A nanobody against a bacterial ArsR family transcriptional regulator

One helical glutamine on the target, a bacterial ArsR family transcriptional regulator, met all three binding loops of the starting nanobody. The structures and binding effects described here were all computed, not measured.

Target sequence: MMDRSQVEKISKALADETRLMIFEAISGKAEMNCGEIVELRGITPATVSHHLKILQEAGLIECHRSGQFVYSSALRNTIKEYTRALSRMARGGKSSSSRRVSMRGH

Starting nanobody: QVQLVESGGGLVRPGGSLRLSCAASGSISSISSMGWYRQAPGKQRELVARIFAAGVKKYADSVKGRFTISRDNAKNAVYLQMNSLKPEDTAVYYCNAKVSDLDFDEYWGQGTQVTVSS

Structure prediction before any mutation:
């Protein structure tokens, strides 16, 4: 189960408009090579590497070399667990064991 | 450069347990994830488990519920706790580190033999 520290780290990894766009682009394919990402936004290879590092460290993507090319693919279970954790936190996360909400008119 | 030193392999009966260790040294700030792969004779190397810097974990379906990957940040070490071992788990286990440089290099340990035999 994803804890608050992991949720924080993933949230920080997604907190950049360019990085969100890169994650979305990678998620739309089985794999995407680094050159395709550079062409997509006209950003430098070094800038792409920076964003991929942050996404990979968060466990949102993984990168691997195949021949002369580097490929990225989305780790879909990570985003599923993240959204599940956020939903749990938004519902109060503890309603089943010790807390209830009472609505009474006055 | 990243150097990986593995330990903990051995011979164990079915149902037994082993714990593999992998210590990383060198340019460790560039490591984005570490993991374990295995290769049985005549088979392709396959992912067993991977842990990312953020603590997210990934497992092969065949080991879910039996194996646990963990990290000790103070020692820059990654562990694989292998419980309920089966003969099918017999393989050479390799530690792997992925880095996030321009080439996205990977580094491999030398491997440690795990044999599960009745």
């Amino acid at each position: 189960m994803m804890d608050r520290s992991q949720v924080e780290k993933i949230s920080k990894a997604l907190a950049d408009e360019t990085r969100l766009m890169i994650f979305e682009a990678i998620s739309g394919k089985a794999e995407m090579n680094c050159g395709e990402i550079v062409e997509l936004r006209g950003i430098t290879p070094a800038t792409v590497s920076h964003h991929l590092k942050i996404l990979q460290e968060a466990g949102l993507i993984e990168c691997h070399r195949s021949g002369q090319f580097v490929y990225s693919s989305a780790l879909r279970n990570t985003i599923k667990e993240y959204t599940r954790a956020l939903s749990r936190m938004a519902r109060g996360g503890k309603s089943s064991s010790s807390r209830r909400v009472s609505m009474r008119g006055h | 450069q990243v150097q990986l030193v593995e330990s903990g392999g051995g011979l164990v009966r079915p149902g037994g347990s082993l714990r593999l260790s992998c210590a990383a040294s060198g340019s460790i700030s560039s490591i984005s994830s570490m993991g374990w792969y295995r290769q049985a004779p005549g088979k392709q190397r396959e992912l067993v488990a991977r842990i990312f810097a953020a603590g997210v974990k990934k497992y092969a379906d065949s080991v879910k519920g039996r194996f646990t990957i963990s990290r000790d940040n103070a020692k820059n070490a990654v562990y694989l706790q292998m419980n309920s071992l089966k003969p099918e788990d017999t393989a050479v286990y390799y530690c792997n580190a992925k880095v996030s440089d321009l080439d996205f290099d990977e580094y491999w340990g030398q491997g440690t033999q795990v044999t599960v035999s009745s």

Numbering runs sequentially along each chain, without an antibody scheme. That glutamine, target Gln56, hydrogen-bonded to binder Ser32 in CDR1 and Ser100 in CDR3, and lay against binder Phe52 in CDR2. CDR2 also reached target Gln6, Lys9 and Glu57, while CDR3 met the target strand carrying Glu62, Cys63 and Arg65. Each variant was made from, and compared with, the best design so far, called the template. All swaps were in the binder.

Phe52Leu+Lys98Gly gave a large predicted loss. Binder Phe52 had rested against target Gln56, Gly59 and Leu75, while binder Lys98 had formed a salt bridge with target Glu62 and a hydrogen bond to the Cys63 backbone. The variant could not be placed reliably, and either the missing ring or the missing charge could have been responsible.

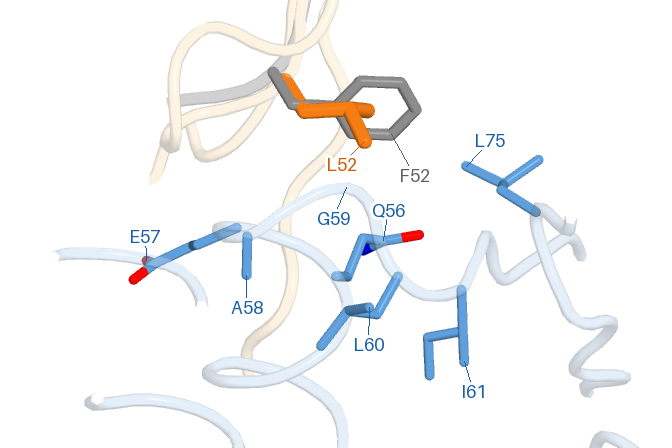
Phe52Leu laid onto the template's pose, with the old side chain gray, the new one orange and target residues, including Gln56, Gly59 and Leu75, blue. Dashes in these pictures mark polar contacts in a single prediction; the text goes by what most predictions agree on, which may be fewer bonds.

Ser29Leu+Gly55Asn+Ser100Asp+Leu102Tyr was expected to be a much weaker binder, and its position on the target was uncertain. In the template, the Gly55 backbone bonded to target Gln6 and binder Ser100 engaged target Lys53 and Gln56. Binder Leu102 only grazed the surface and Ser29 had no lasting contact, so the swaps at 55 and 100 were plausible, though unproven, causes.

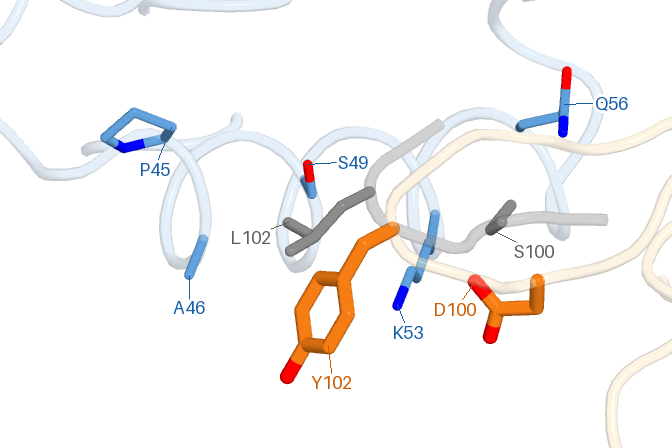
Ser100Asp and Leu102Tyr near target Ala46, Ser49, Lys53 and Gln56.

Val56Asp+Glu106Asp was predicted to be strongly deleterious. Binder Val56 had leaned on target Thr78, whereas binder Glu106 had hardly reached target His64. Putting a carboxylate where valine had been may have carried a desolvation cost, but no dependable complex emerged to confirm this.

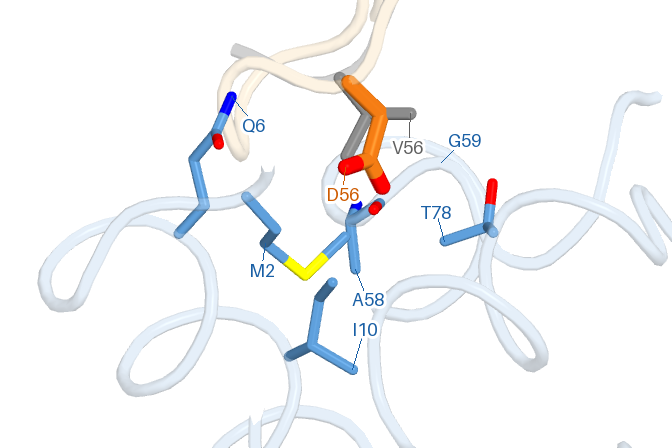
Val56Asp laid onto the template's pose, near target Ile10, Gly59 and Thr78.

Ala53Lys+Leu102Glu brought a predicted gain and became the template. Binder Ala53 had touched target Glu57 and shared a backbone hydrogen bond with it. The lysine kept the close contact and formed a salt bridge in place of that bond. Binder Glu102 stayed peripheral, while its neighbour Asp103 settled against target Arg65. The new charge pair seemed the likeliest benefit, although neither swap was tested alone.

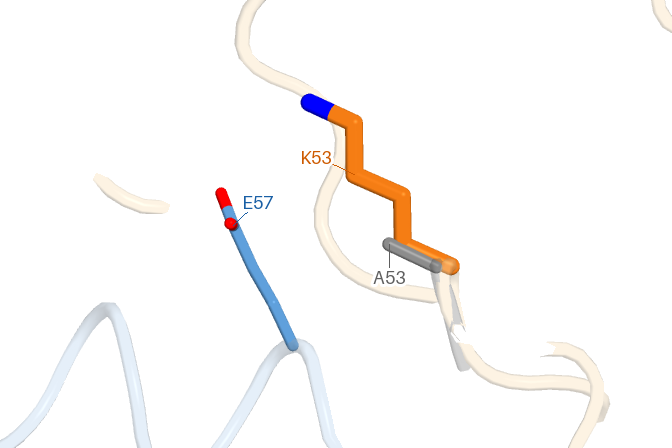
Ala53Lys beside target Glu57.

Ser33Ala+Asp103Gly was predicted to be beneficial, and both swaps were carried forward. Binder position 33 had no stable contact either way. Glycine at 103 gave up the aspartate's salt bridge to target Arg65 but kept the backbone hydrogen bond, and binder Asp105 took over the charge pairing. Binder Phe52 and Val56 gained contact with target Gln56 and Gly59, respectively, though binder Lys98 lost its salt bridge to target Glu62. A more flexible CDR3 may have let the nanobody seat better.

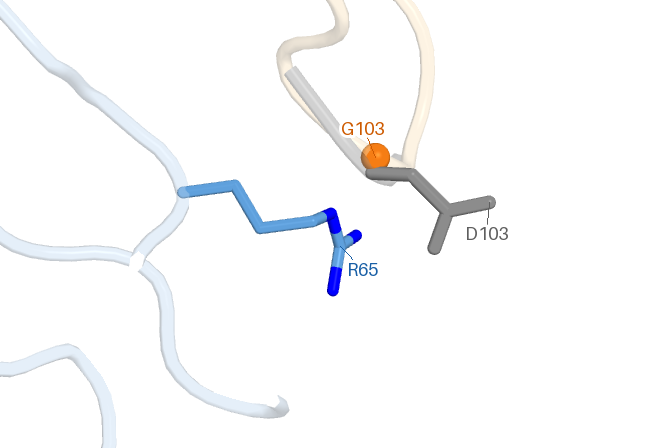
Asp103Gly beside target Arg65.

With Ser32Tyr+Arg50Lys+Phe52Met+Ser100Asn came a large predicted loss. These swaps changed the side chains surrounding target Gln56, along with binder Arg50, which in this template formed a salt bridge with target Glu62. No trustworthy arrangement resulted, so crowding by the serines' larger replacements remained only a guess.

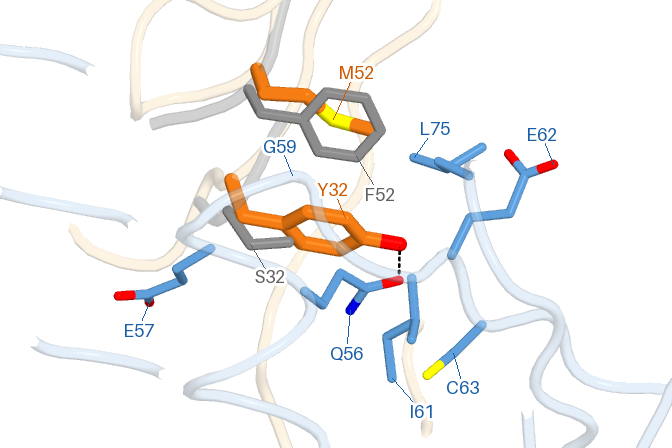
Phe52Met and Ser32Tyr near target Gln56, Glu57, Glu62 and Leu75.

Ser32Arg+Gly103Ser was expected to be a far weaker binder. Binder Arg32 formed a salt bridge with target Glu57 but lost the serine's hydrogen bond and packing with Gln56. Binder Ser103 preserved the backbone bond to target Arg65, and binder Ser100 added a backbone hydrogen bond with target Lys53. The new interactions apparently could not make up for releasing Gln56, or perhaps for losing glycine's flexibility.

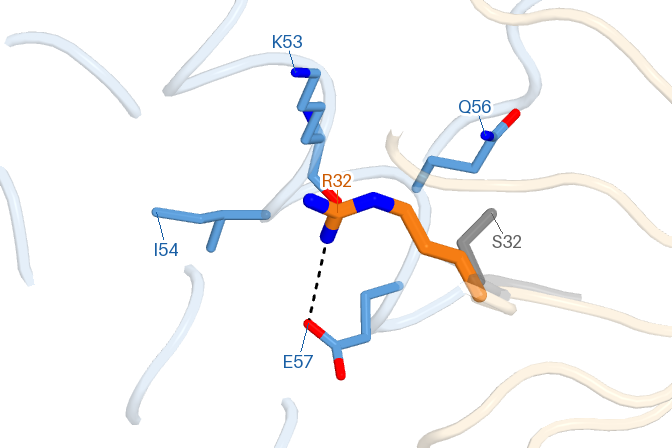
Ser32Arg near target Lys53, Gln56 and Glu57.

For Phe52His+Glu106Ser, the predicted loss was large. The nanobody shifted, leaving His52 against target Glu62 and Leu75 but away from Gln56 and Gly59. Binder Ser106 bonded to the target Arg65 backbone, and binder Ala33 and Tyr37 reached target Glu62 and Glu31, respectively. Meanwhile binder Ser32 and Lys53 lost their hold on target Glu57, salt bridge included. The smaller, more polar ring may have failed to anchor the original orientation.

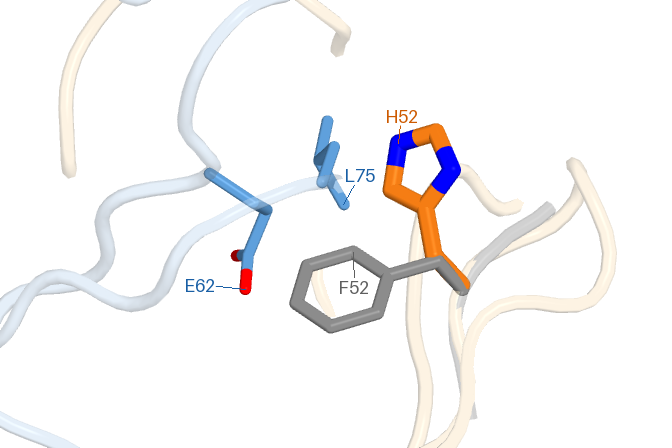
Phe52His near target Glu62 and Leu75, with the template laid onto the new pose.

Ile28Thr+Lys58Asn+Gly103Arg+Glu106Asp was expected to be a stronger binder and became the template. Binder Arg103 kept the backbone bond to target Arg65 and also lay against that residue. Arginines can stack despite their like charges, which may have helped here. Binder Asn58 surrendered a salt bridge to target Glu62 and most contact with Leu75, while binder Lys98 moved against Glu62. Binder Phe52 and Val56 lost contact with target Glu62 and Gly59, respectively, and binder Thr28 and Asp106 made little or none. The gain could not be assigned to one swap.

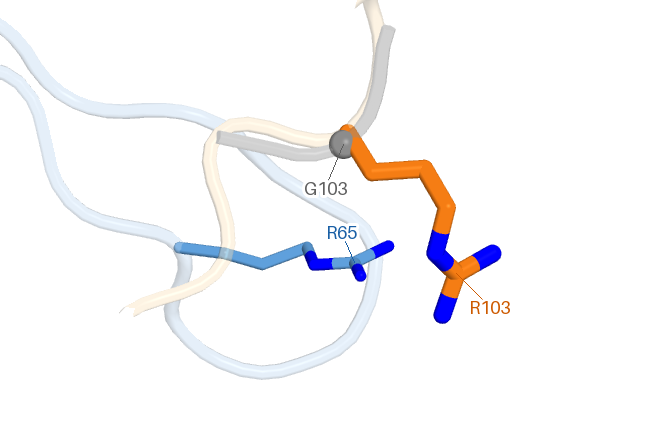
Gly103Arg beside target Arg65.

Glu102Arg+Phe104Tyr was predicted to be highly deleterious. Binder Phe104 had nestled among target Ser49, Leu52, Lys53, Cys63 and Val70. Tyrosine kept Cys63 and Val70 but left the others for Gln56, from which binder Phe52 and Ser100 disengaged. With binder Arg102 still at the margin, a reasonable inference was that the added hydroxyl fitted this largely nonpolar patch poorly and disturbed its neighbours.

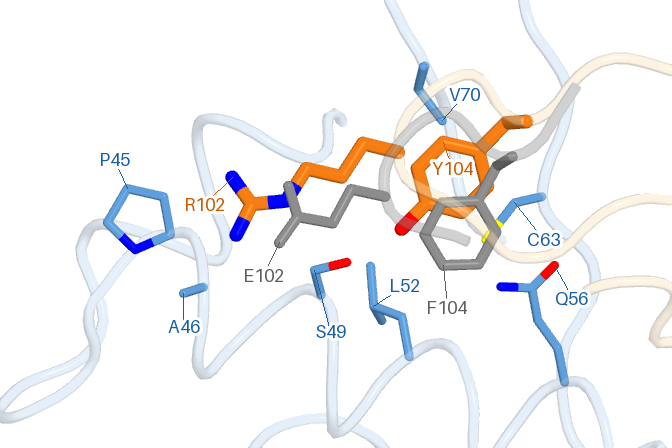
Phe104Tyr and Glu102Arg near target Ser49, Leu52, Gln56, Cys63 and Val70.

Ser100Phe+Phe104Ile produced a predicted loss. Binder Phe100 spread over target Leu52, Lys53, Gln56 and Cys63, but could not supply serine's hydrogen bond. Binder Ile104 retained only target Cys63 from the old ring's patch and made a backbone bond to Arg65, as binder Arg103 lost its own. The relocated ring seemed to compensate only in part.

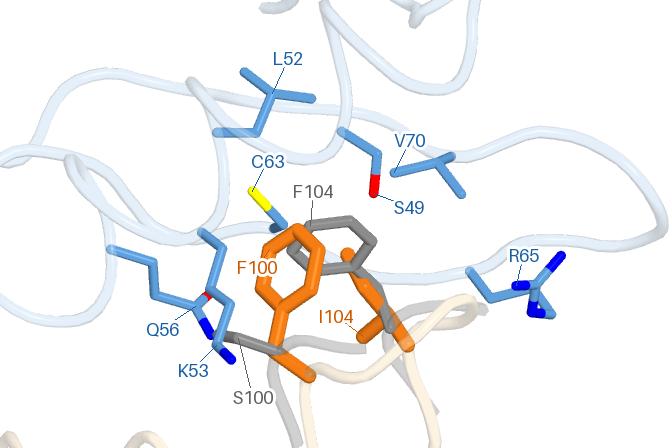
Phe104Ile and Ser100Phe near target Leu52, Lys53, Gln56, Cys63 and Arg65.

Lys98Tyr+Val99Ile+Glu102Thr+Arg103Lys was expected to be a much weaker binder. Tyrosine at 98 only brushed the target, where lysine had lain against target Glu62 and bonded to the Cys63 backbone. Binder Lys103 held the backbone bond to target Arg65 without arginine's packing, and binder positions 99 and 102 remained marginal. The lost contacts pointed to 98 and 103 without separating them.

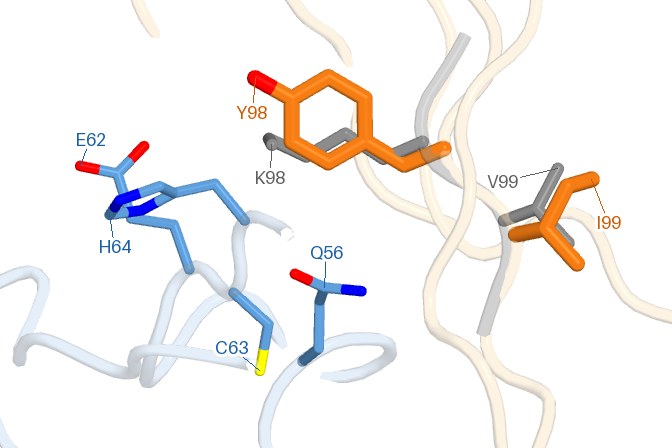
Lys98Tyr and Val99Ile near target Gln56, Glu62, Cys63 and His64.

Lys53Ala+Arg103Gly was predicted to be deleterious. Binder Ala53 still touched target Glu57 but could not pair with its charge, and binder Gly103 kept only the backbone bond to target Arg65. Since both swaps restored earlier residues, the result suggested that at least one of these long, basic side chains had contributed to the earlier gains.

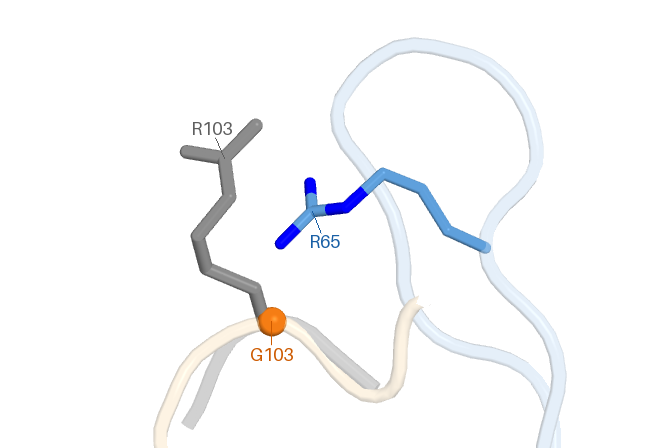
Arg103Gly beside target Arg65.

Gly55His+Asn58Phe+Val99Glu+Glu102Gly led to a large predicted loss. Binder His55 maintained the backbone bond to target Gln6, binder Phe58 gained contact with target Leu75, and the other swapped residues stayed at the fringe. Binder Ser100 did lose its hydrogen bond to target Gln56, but otherwise the contacts did little to explain so steep a drop.

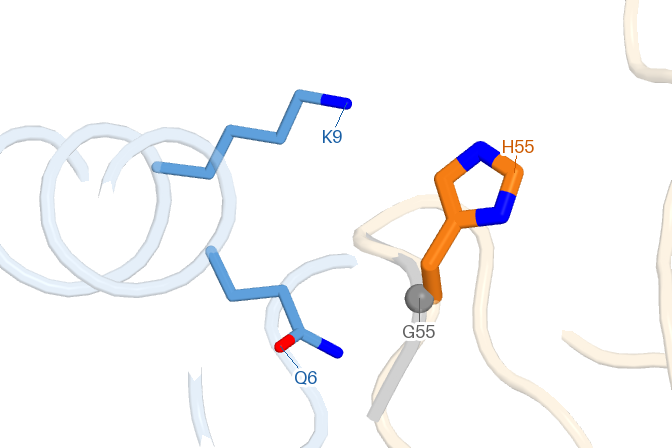
Gly55His near target Gln6 and Lys9.

Phe52Tyr+Ala54Phe+Arg103Leu+Phe104Met was predicted to be strongly deleterious. Binder Tyr52 added a hydrogen bond to target Glu62, and binder Leu103 still lay against target Arg65 with the backbone bond intact. However, binder Phe54 traded target Ala58 for contact with Glu57, and binder Met104 no longer reached target Ser49 or Lys53. Extra bulk at 54 or thinner coverage at 104 may have outweighed the new bond.

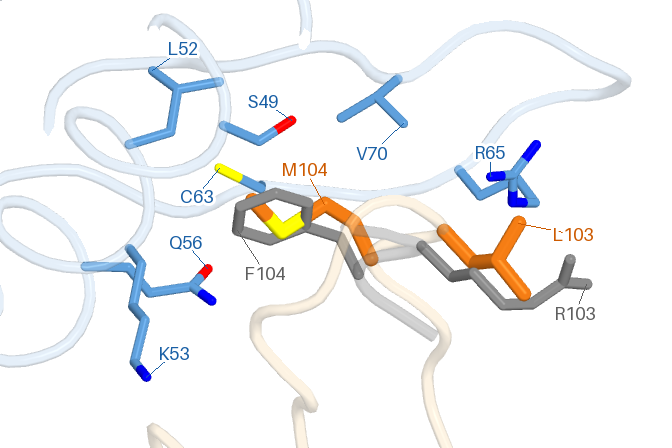
Phe104Met and Arg103Leu near target Ser49, Leu52, Lys53, Cys63, Arg65 and Val70.

Ser32Leu+Phe52Tyr was expected to be a far weaker binder. Tyrosine reproduced the phenylalanine's contacts, this time without an added hydrogen bond. Binder Leu32 rested on target Lys53 and Glu57 but left Gln56, which also lost its bond to binder Ser100. The damage appeared to centre on that glutamine, although a cost from the tyrosine could not be excluded.

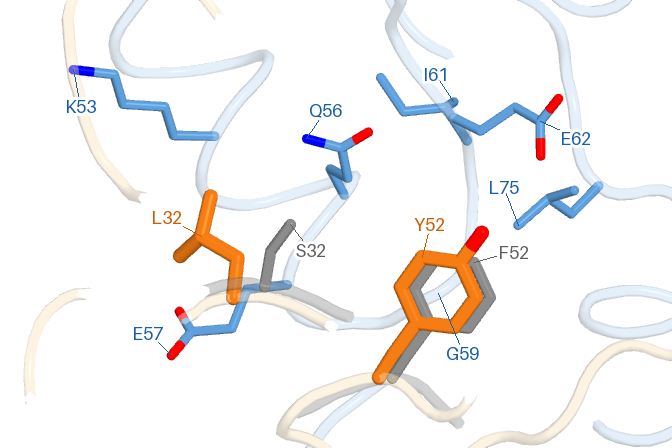
Phe52Tyr and Ser32Leu near target Lys53, Gln56, Glu57, Gly59 and Leu75.

Phe52Met+Glu102Lys gave a predicted loss. Binder Met52 held on to target Gly59 but lost Gln56 and Leu75, while binder Lys102 merely skimmed the surface. A flexible chain probably could not span what the flat ring had covered, though the charge reversal may also have mattered.

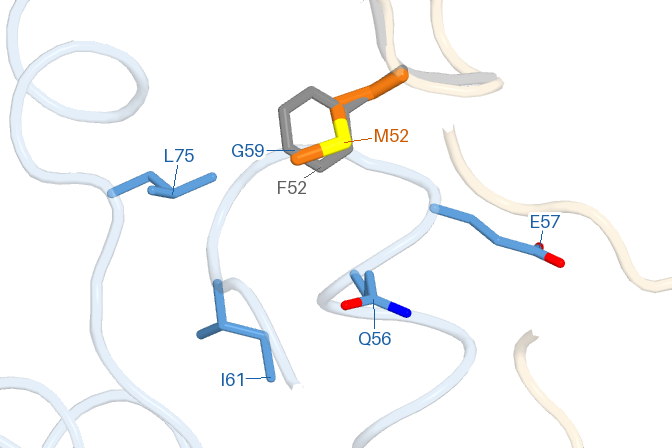
Phe52Met near target Gln56, Gly59 and Leu75.

The best design overall carried Ile28Thr+Ser33Ala+Ala53Lys+Lys58Asn+Leu102Glu+Asp103Arg+Glu106Asp relative to the start. It was expected to be a much stronger binder than the starting nanobody, and its interface was modelled with confidence.

Final sequence: QVQLVESGGGLVRPGGSLRLSCAASGSTSSISAMGWYRQAPGKQRELVARIFKAGVKNYADSVKGRFTISRDNAKNAVYLQMNSLKPEDTAVYYCNAKVSDERFDDYWGQGTQVTVSS

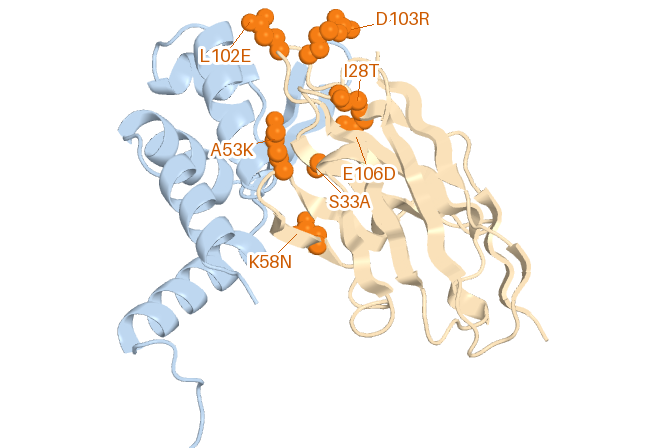
The whole final complex, with the target pale blue, the binder pale orange and side chains that differ from the start as orange spheres.

Taken together, the predictions favored a binder with small hydrogen-bonding side chains, Ser32 and Ser100, beside target Gln56. They favored phenylalanine at binder 52, across target Gln56, Gly59 and Leu75, and at binder 104, on the patch around target Leu52, Cys63 and Val70. The target's acids were best met by basic residues, with binder Lys53 at target Glu57 and binder Arg50 and Lys98 at target Glu62. Target Arg65 accepted a backbone bond from many residues at binder 103, with arginine adding packing and binder Asp105 supplying the opposite charge. Compact binder residues Ala54, Gly55 and Val56 completed the CDR2 surface.

Because swaps always came in groups, these preferences remained inferences. On that footing, the predictions argued against bulk at binder 32, a carboxylate at 56, replacing Lys98 or either interface phenylalanine, and any new contact gained at the expense of the hydrogen bonds to target Gln56.